# Notebook: a 64-residue minibinder against a bacterial transcriptional regulator

The binder covers a groove on the target, a transcriptional regulator from Bacillota. One wall is nonpolar (Leu6, Met11, Leu52, Phe55, Ala66, Met70, Phe71), with Asp67 as a charged spot within it. The other wall is the C-terminal segment, from Leu79 to Glu88. Two binder helices and their flanking loops fill the space between.

Target: MKLQQLDQVEMGERIRKYREMLNLTREQLAEQVDVSCKFIGDIECGAKGMSLKNFCSLTQILGVSADILMFDSTYNHRLICEIRYYVE

Starting design: MSENKRYIMTREHINATLRVLEEMGITYKEPKFSEEEIRLLLEIFFIFKRRGFIPESLVLEEIQ

Modelled complex:
Amino acid sequence: MKLQQLDQVEMGERIRKYREMLNLTREQLAEQVDVSCKFIGDIECGAKGMSLKNFCSLTQILGVSADILMFDSTYNHRLICEIRYYVE
Amino acid sequence: MSENKRYIMTREHINATLRVLEEMGITYKEPKFSEEEIRLLLEIFFIFKRRGFIPESLVLEEIQ
């Protein structure tokens, strides 16, 4: 299995793209994610990674799937069905 | 429609997904995840499975 680090620069560019499509400033997105505006800027230029919590918030706020942000998929279909799970 | 499917996501499924996420640079804090984070992890499991990052033998079982 080949594992490679996520391309943070490309992911950051996609985050900026979808933020701008929603007419949100960095300050507005930062407020919704509950992080600093500097952190949003660092993410968008690829200078920092993020937590799963931050990533989850971004997919929800930007309205795009994880597949799009991570891999630039053309498929923007969120799972909006009832999903149940059991964690042992 | 088949959109209302239910799955059992065990610790093994979660750990496999988190391992790939960590290697890709997304960090996390154990032991608890919110319900929304778990739903995202299930979505990401399927993404990673389709893209070949998770062994084909590790399967999520649909439940009725």
């Amino acid at each position: 299995m080949k594992l490679q680090q996520l391309d943070q620069v490309e992911m950051g560019e996609r985050i900026r793209k979808y933020r701008e499509m929603l007419n949100l400033t960095r300050e507005q997105l930062a407020e919704q994610v509950d992080v600093s505006c500097k952190f949003i800027g660092d993410i968008e230029c690829g200078a920092k990674g993020m937590s799963l919590k931050n990533f989850c918030s971004l997919t929800q706020i930007l309205g795009v799937s994880a597949d799009i942000l991570m891999f630039d998929s053309t498929y923007n279909h969120r799972l909006i069905c009832e999903i149940r799970y059991y964690v042992e | 429609m088949s959109e209302n499917k239910r799955y059992i996501m065990t610790r093994e499924h979660i750990n496999a997904t988190l391992r790939v996420l960590e290697e890709m640079g997304i960090t996390y804090k154990e032991p608890k995840f919110s319900e929304e984070e778990i739903r995202l992890l299930l979505e990401i499991f399927f993404i990673f499975k389709r893209r070949g990052f998770i062994p084909e033998s590790l399967v999520l079982e649909e439940i009725q």

Every structure and every outcome here is computed, and none has been tested at the bench. Each round compares its mutations with the template, the best design so far. The first template is the starting design.

## Helix 2 at Asp67, and the loop after helix 1

Round 1 is Ile47Arg + Arg51Lys, on helix 2. The variant is predicted to bind the target worse, so the template stays. Ile47 rests on Ala66, Asp67 and Phe71, while Arg50 and Arg51 both form salt bridges with Asp67. The new Arg47 takes over the bridge to Asp67, but Arg50 and Lys51 have none, and Lys51 keeps only Phe71. The likely reason is that one charge pair replaces two, at the cost of nonpolar contact.

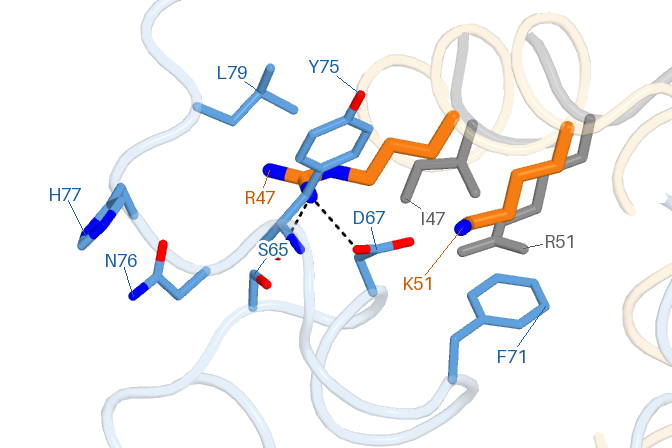
Close-up of Ile47Arg + Arg51Lys near target residues Ser65, Asp67 and Phe71, with the old side chains gray, the new ones orange and the target's residues blue. Each close-up shows one of several predicted models, with close polar atoms joined by dashes; the text goes by what most predictions agree on, which may be fewer bonds.

Round 2 is Ile26Tyr + Ile63Val. The predicted affinity conferred by the pair trails that of the template, which is kept. Ile26, in the loop after helix 1, sits against Leu52 and Phe55; Tyr26 turns to Leu6, Gln8 and Met11 instead. Thr27 loses its backbone hydrogen bonds to Met50 and Leu52, though Tyr28 picks up contacts nearby. Residue 63 has no steady contact either way. Perhaps the larger, more polar Tyr26 disturbs the loop.

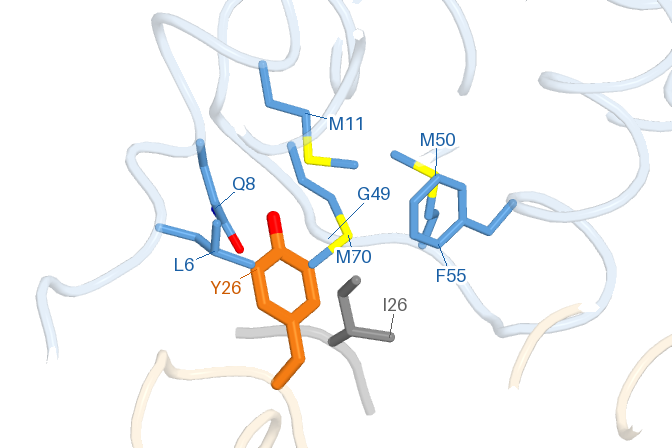
Close-up of Ile26Tyr near target residues Leu6, Gln8, Met11 and Phe55.

Round 3 is Leu21Gln + Ile26Val. The substitutions are predicted to reduce affinity for the target by a large margin, and the template stays. Leu21, on helix 1, grazes Leu52 and Met70, and Ile26 again covers Leu52 and Phe55. The model cannot place the variant reliably, so its contacts can't be compared. A polar amide and a smaller side chain on a nonpolar surface may both hurt, but nothing here separates them.

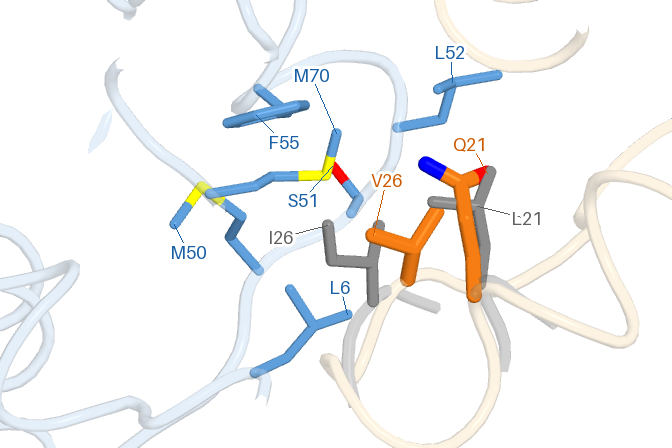
Close-up of Leu21Gln + Ile26Val near target residues Leu6, Leu52, Phe55 and Met70.

Round 4 is Glu37Asp + Ile47Pro, both on helix 2. The variant is predicted to bind the target about as well as the template, which is not replaced. Pro47 keeps Asp67 but gives up Ala66 and Phe71, while Asp37 sits more firmly on Leu52 than Glu37 did. Elsewhere, Met9 gains a backbone hydrogen bond with Tyr85, and Met24 loses Phe71. Gains and losses may simply offset each other.

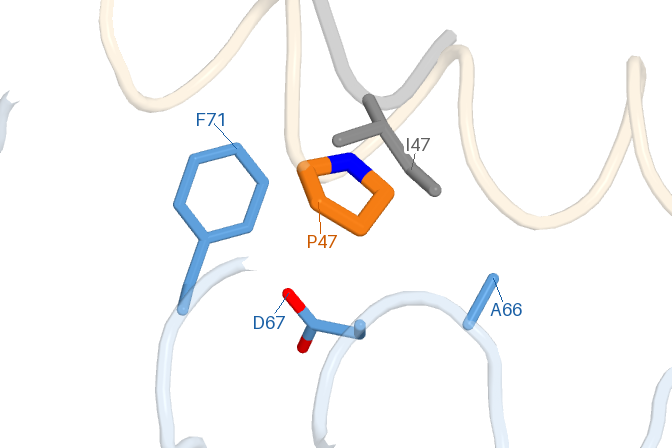
Close-up of Ile47Pro near target residues Ala66, Asp67 and Phe71.

## The C-terminal segment and the Phe71 pocket

Round 5 is Ile38Leu, on helix 2. The predicted affinity it confers exceeds that of the template, so Leu38 is carried forward. Ile38 lies on Tyr85, whereas Leu38 shows no steady contact of its own. Other residues shift: Glu23 and Phe53 reach Leu6, and Met24 trades Phe71 for Met11. The contacts at position 38 don't explain the gain; it may come from this resettling.

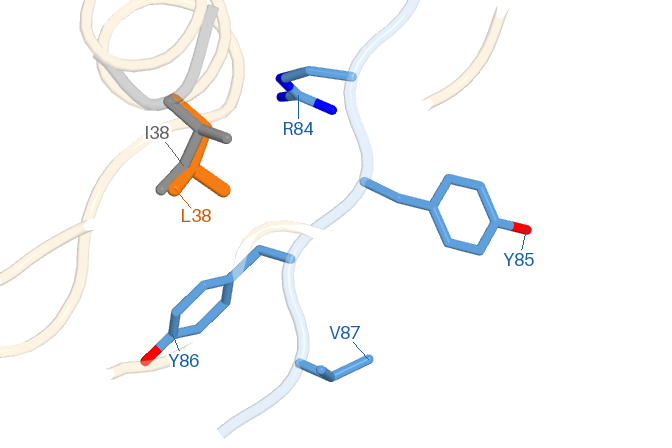
Close-up of Ile38Leu near target residues Arg84, Tyr85, Tyr86 and Val87.

Round 6 is Arg6Leu, in the N-terminal loop. The substitution is predicted to be neutral with respect to affinity, and Arg6 stays. Arg6 has no steady partner, while Leu6 of the binder rests on the target's Arg84. That one added contact seems to be worth little, perhaps because a nonpolar side chain gains little beside a charged one.

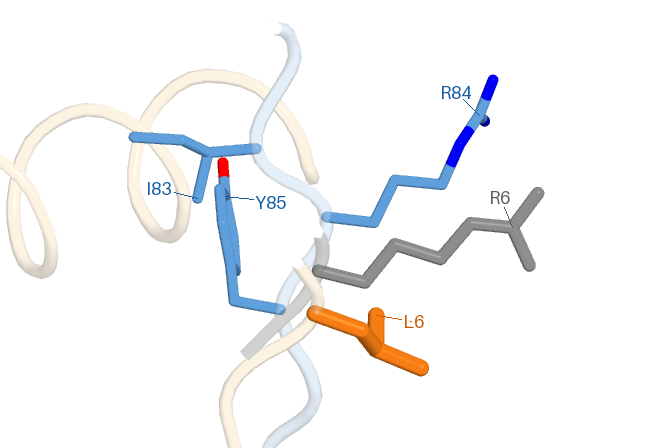
Close-up of Arg6Leu near target residues Ile83, Arg84 and Tyr85.

Round 7 is Phe48Tyr, on helix 2. The variant is predicted to bind the target far worse, and Phe48 stays. Phe48 sits on Met70 and Phe71; Tyr48 holds both and adds Leu6. Meanwhile Ile26 loses Met11 and Ile44 loses Ala66. The change adds just one hydroxyl, so the likely trouble is a polar group in nonpolar surroundings.

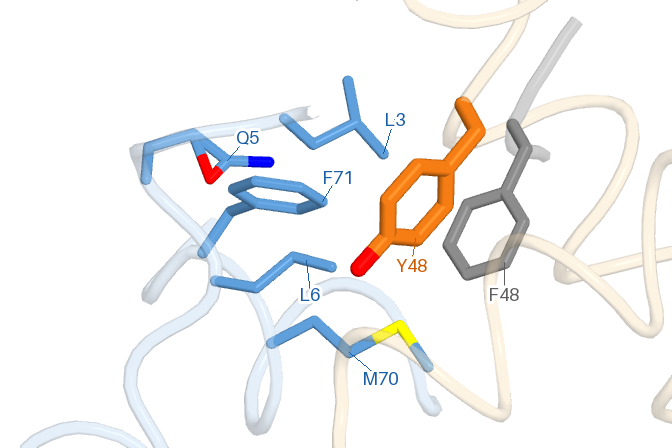
Close-up of Phe48Tyr near target residues Leu3, Leu6, Met70 and Phe71.

Round 8 is Lys5Gln + Ile63Trp. The predicted affinity conferred by the pair equals that of the template, which is retained. Lys5 only grazes Glu82 and Ile83, while Gln5 forms a backbone hydrogen bond with Glu82. Residue 63, near the binder's C-terminus, goes from no steady contact to resting on Arg84. These additions lie at the edge of the interface, which may be why they count for little.

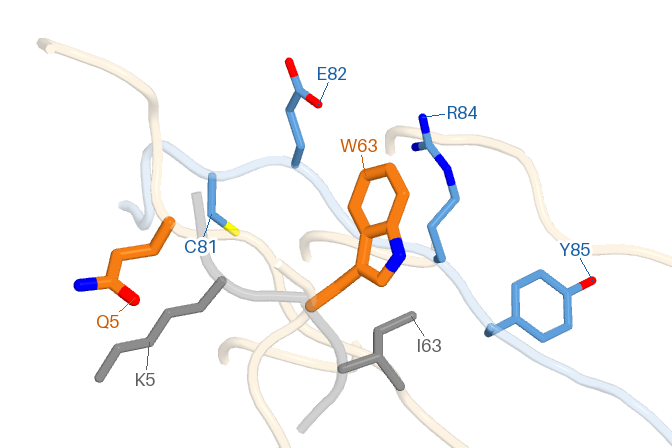
Close-up of Lys5Gln + Ile63Trp near target residues Cys81, Glu82, Arg84 and Tyr85.

Round 9 is Glu35Leu + Leu42Ile, on helix 2. The substitutions are predicted to be neutral with respect to affinity, so neither is kept. Leu42 lies on Ile83, whereas Ile42 makes only slight contact with Tyr85, and Leu35 just reaches Val87. The whole binder also shifts in the model, so the contacts can't be compared one for one.

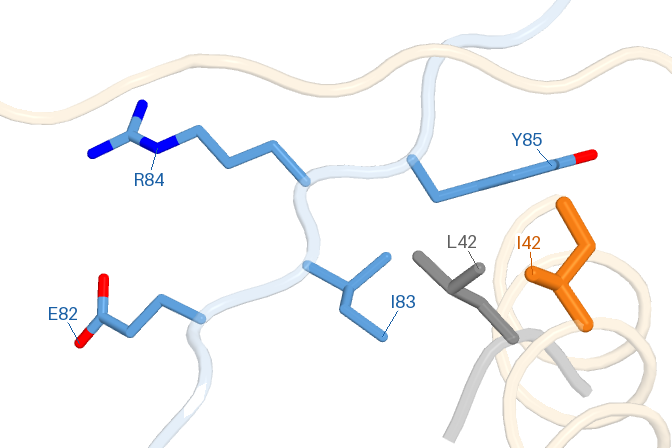
Close-up of Leu42Ile near target residues Glu82, Ile83, Arg84 and Tyr85.

## The end of helix 1 and its neighbors

Round 10 is Met24Leu + Lys32Glu. The variant is predicted to bind the target better, and both mutations enter the template. Met24, near the end of helix 1, covers Leu6, Asp7, Met11 and Met70, and Leu24 covers the same four. Ile47 gains Met70. Residue 32, in the loop between the helices, has no steady contact before or after. A branched leucine may suit this nonpolar patch, but the round doesn't show which mutation matters.

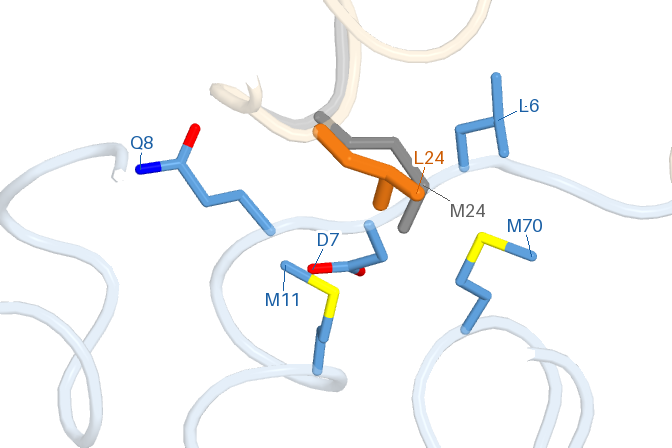
Close-up of Met24Leu near target residues Leu6, Asp7, Met11 and Met70.

Round 11 is Glu37Ile + Phe53Tyr. The predicted affinity conferred by the pair exceeds that of the template, and both are carried forward. On helix 2, Ile37 keeps Leu52 and adds Lys53. In the loop after that helix, Tyr53 keeps Leu6 and Phe71, adds Leu3, and hydrogen-bonds to the backbone of Gln4. Arg51 loses its own hydrogen bond to Gln4. The tyrosine hydroxyl probably helps by finding a polar partner, though the two mutations aren't separated.

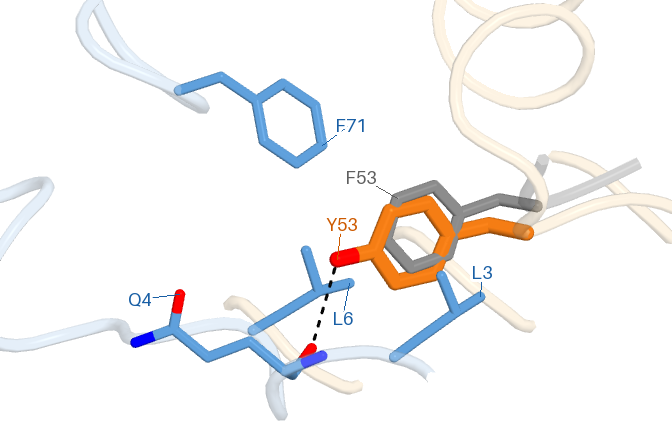
Close-up of Phe53Tyr near target residues Leu3, Gln4, Leu6 and Phe71.

Round 12 is Leu24Tyr, at the end of helix 1. The substitution is predicted to reduce affinity for the target, and Leu24 stays. Tyr24 holds Leu6, Met11 and Met70, swaps Asp7 for Phe71, and hydrogen-bonds to the backbone of Met70. Ile47 loses Met70. The bulkier ring may crowd its neighbor, which would outweigh the new bond.

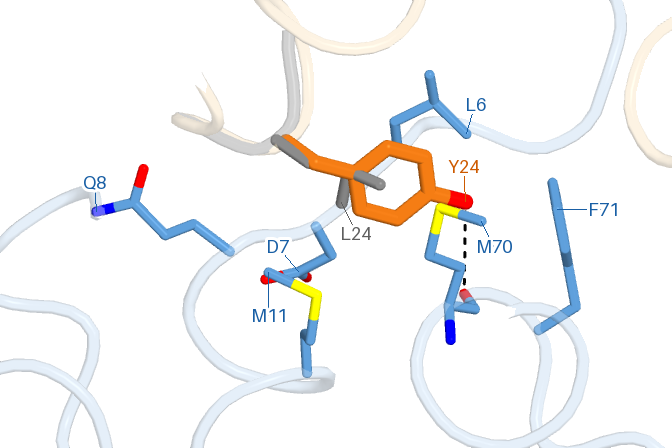
Close-up of Leu24Tyr near target residues Leu6, Asp7, Met11, Met70 and Phe71.

## The N-terminal loop and the outer face of helix 2

Round 13 is Asn4Phe + Met9Ile. The variant is predicted to bind the target about as well as the template, which stays. Asn4 has no steady partner, while Phe4 covers Cys81 and Glu82. Residue 9 grazes the C-terminal segment in both forms. Tyr7 gains a backbone hydrogen bond with Glu82, but Tyr28 and Ile37 both lose Lys53, which may cancel the gain.

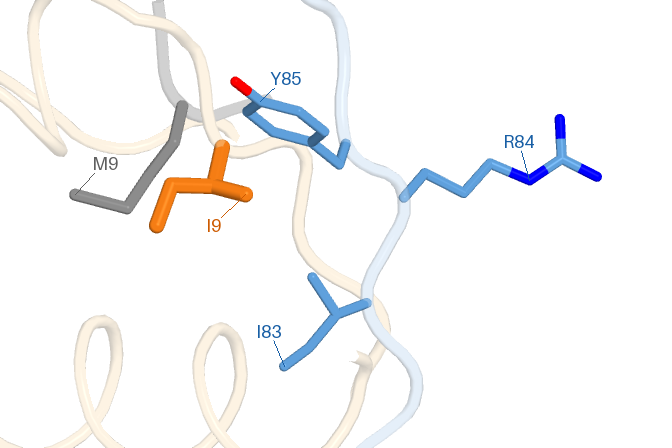
Close-up of Met9Ile near target residues Ile83, Arg84 and Tyr85.

Round 14 is Tyr7Trp + Leu42Trp. The predicted affinity conferred by the pair trails that of the template, so both are dropped. Leu42 rests on Ile83 and Tyr85, and Trp42 holds neither. Trp7 still grazes Tyr85 but no longer Arg84. Tryptophan is probably too large for the space Leu42 fills, though Trp7 may share the blame.

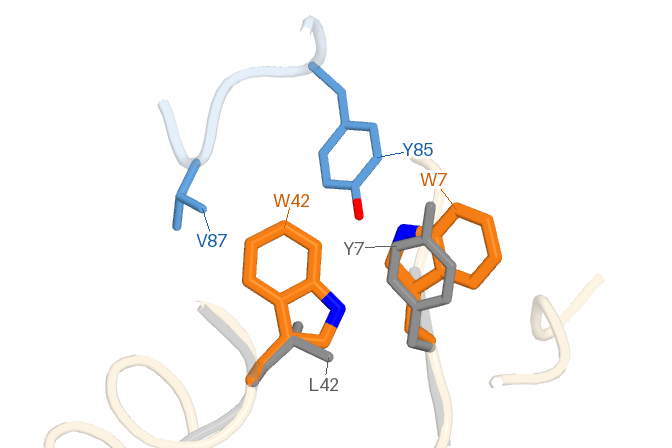
Close-up of Tyr7Trp + Leu42Trp, with the old binder laid onto the new pose, near target residues Tyr85 and Val87.

Round 15 is Lys29Ile, in the loop between the helices. The substitution is predicted to be neutral with respect to affinity, and Lys29 stays. Neither side chain has a steady contact with the target, which fits the lack of effect.

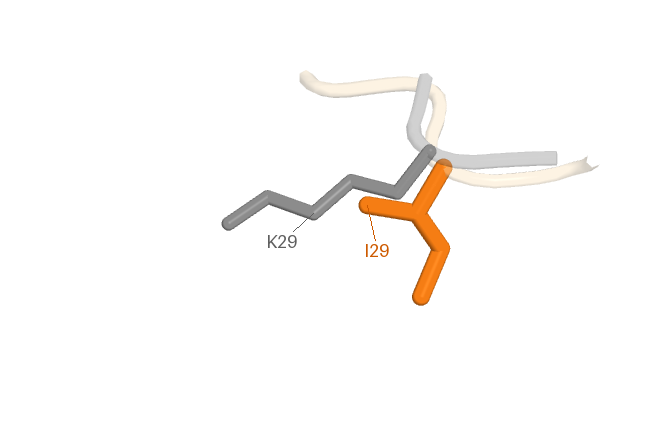
Close-up of Lys29Ile, where no target residue is close enough to be drawn.

Round 16 is Leu21Val + Leu42Phe. The variant is predicted to bind the target worse, and the template holds. Phe42 keeps Ile83 and adds Leu79 and Cys81, but gives up Tyr85. Val21 loses the slight touch Leu21 had on Leu52 and Met70, and Ile44 loses Ala66. The smaller Val21 may leave a gap, but the contacts don't settle which mutation does the harm.

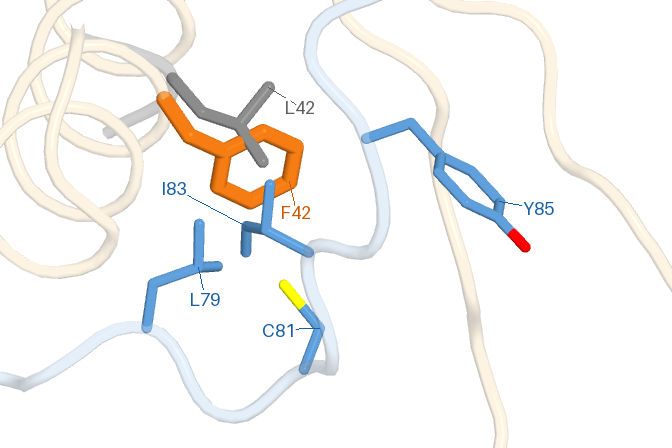
Close-up of Leu42Phe near target residues Leu79, Cys81, Ile83 and Tyr85.

## The loop at Leu52 and the binder's first turns

Round 17 is Thr27Ala + Tyr28Trp. The predicted affinity conferred by the pair trails that of the template, which is kept. Ala27 retains the backbone hydrogen bonds to Met50 and Leu52, and Trp28 still covers Leu52 and Lys53. Only Ile37 changes partner, from Lys53 to Cys56. The contacts don't account for the loss.

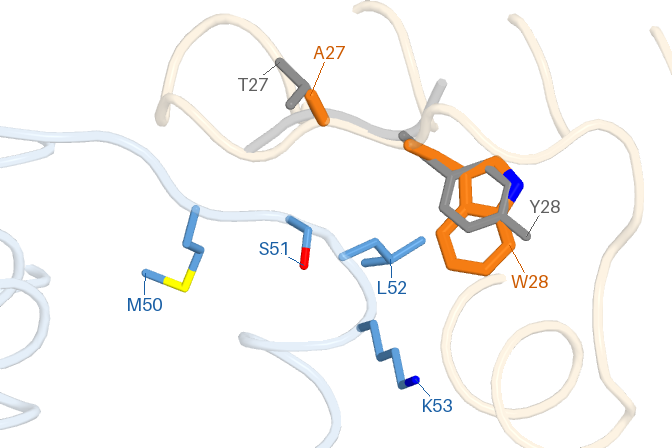
Close-up of Thr27Ala + Tyr28Trp near target residues Met50, Ser51, Leu52 and Lys53.

Round 18 is Ile14Ser + Leu18Trp, on helix 1. The substitutions are predicted to reduce affinity for the target, and neither is kept. Trp18 sits more fully on Leu52 than Leu18 did, and residue 14 has no steady contact in either form. Yet Tyr28 loses Lys53 and Ile44 loses Ala66. The bulk of Trp18 may push neighbors aside.

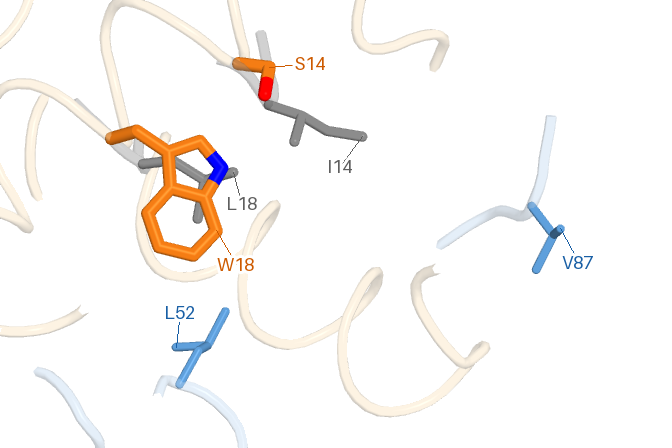
Close-up of Ile14Ser + Leu18Trp near target residues Leu52 and Val87.

Round 19 is Ser2Pro, at the start of the chain. The variant is predicted to bind the target about as well as the template, and Ser2 stays. Ser2 grazes Ile80 and Cys81, and Pro2 has no steady contact. So slight a touch probably contributes little.

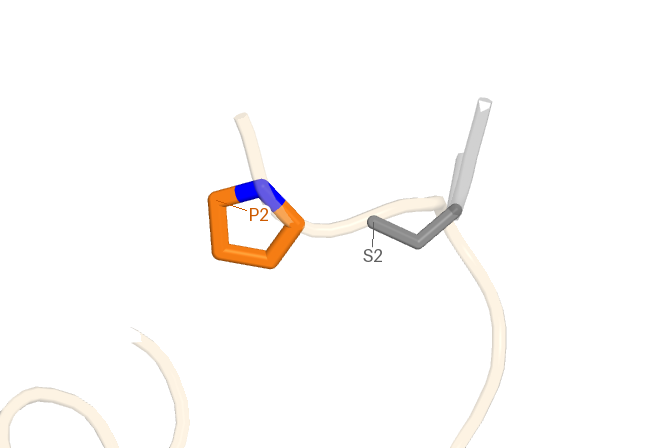
Close-up of Ser2Pro, with the old binder laid onto the new pose, where no target residue is close enough to be drawn.

The best design overall is therefore the template from round 11, carrying Met24Leu, Lys32Glu, Glu37Ile, Ile38Leu and Phe53Tyr. It is predicted to bind far better than the starting design.

Final design: MSENKRYIMTREHINATLRVLEELGITYKEPEFSEEILRLLLEIFFIFKRRGYIPESLVLEEIQ

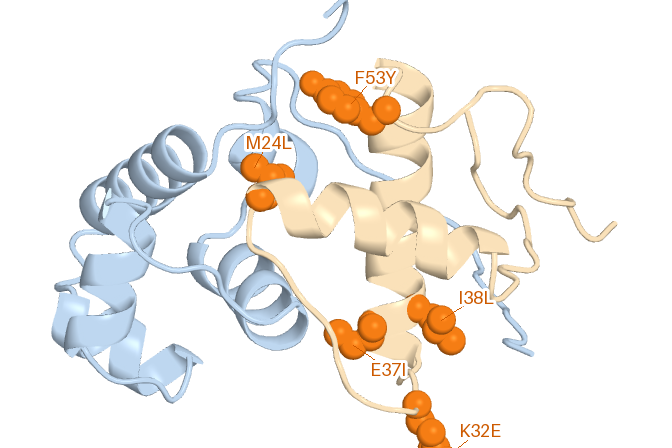
The whole final complex, with the target pale blue, the binder pale orange and the side chains that differ from the start shown as orange spheres.

## What this target wants from a binder

The predictions favor a nonpolar core. Position 48 wants phenylalanine, since tyrosine alone costs a great deal there. Position 24 favors leucine over tyrosine, and probably over methionine, whose replacement came with Lys32Glu. Position 26 seems to want isoleucine, and position 21 leucine, though their replacements were tried only in pairs. At 42, leucine is the safe choice: isoleucine held level, while both pairs with a larger aromatic lost.

Polar groups are favored where they have a partner. Tyr53 reaches the backbone of Gln4, and Arg50 and Arg51 both pair with Asp67. Arginine at 47 is best avoided, at least alongside Lys51, yet proline there, paired with Asp37, cost nothing. Isoleucine at 37 looks useful beside Leu52, with the credit shared with Tyr53. Leucine at 38 is favored on its own evidence, though its contacts don't say why.

The Thr27–Tyr28 loop is best left alone. Positions 2, 6 and 29 tolerate the single changes tried, so they offer freedom but little predicted gain.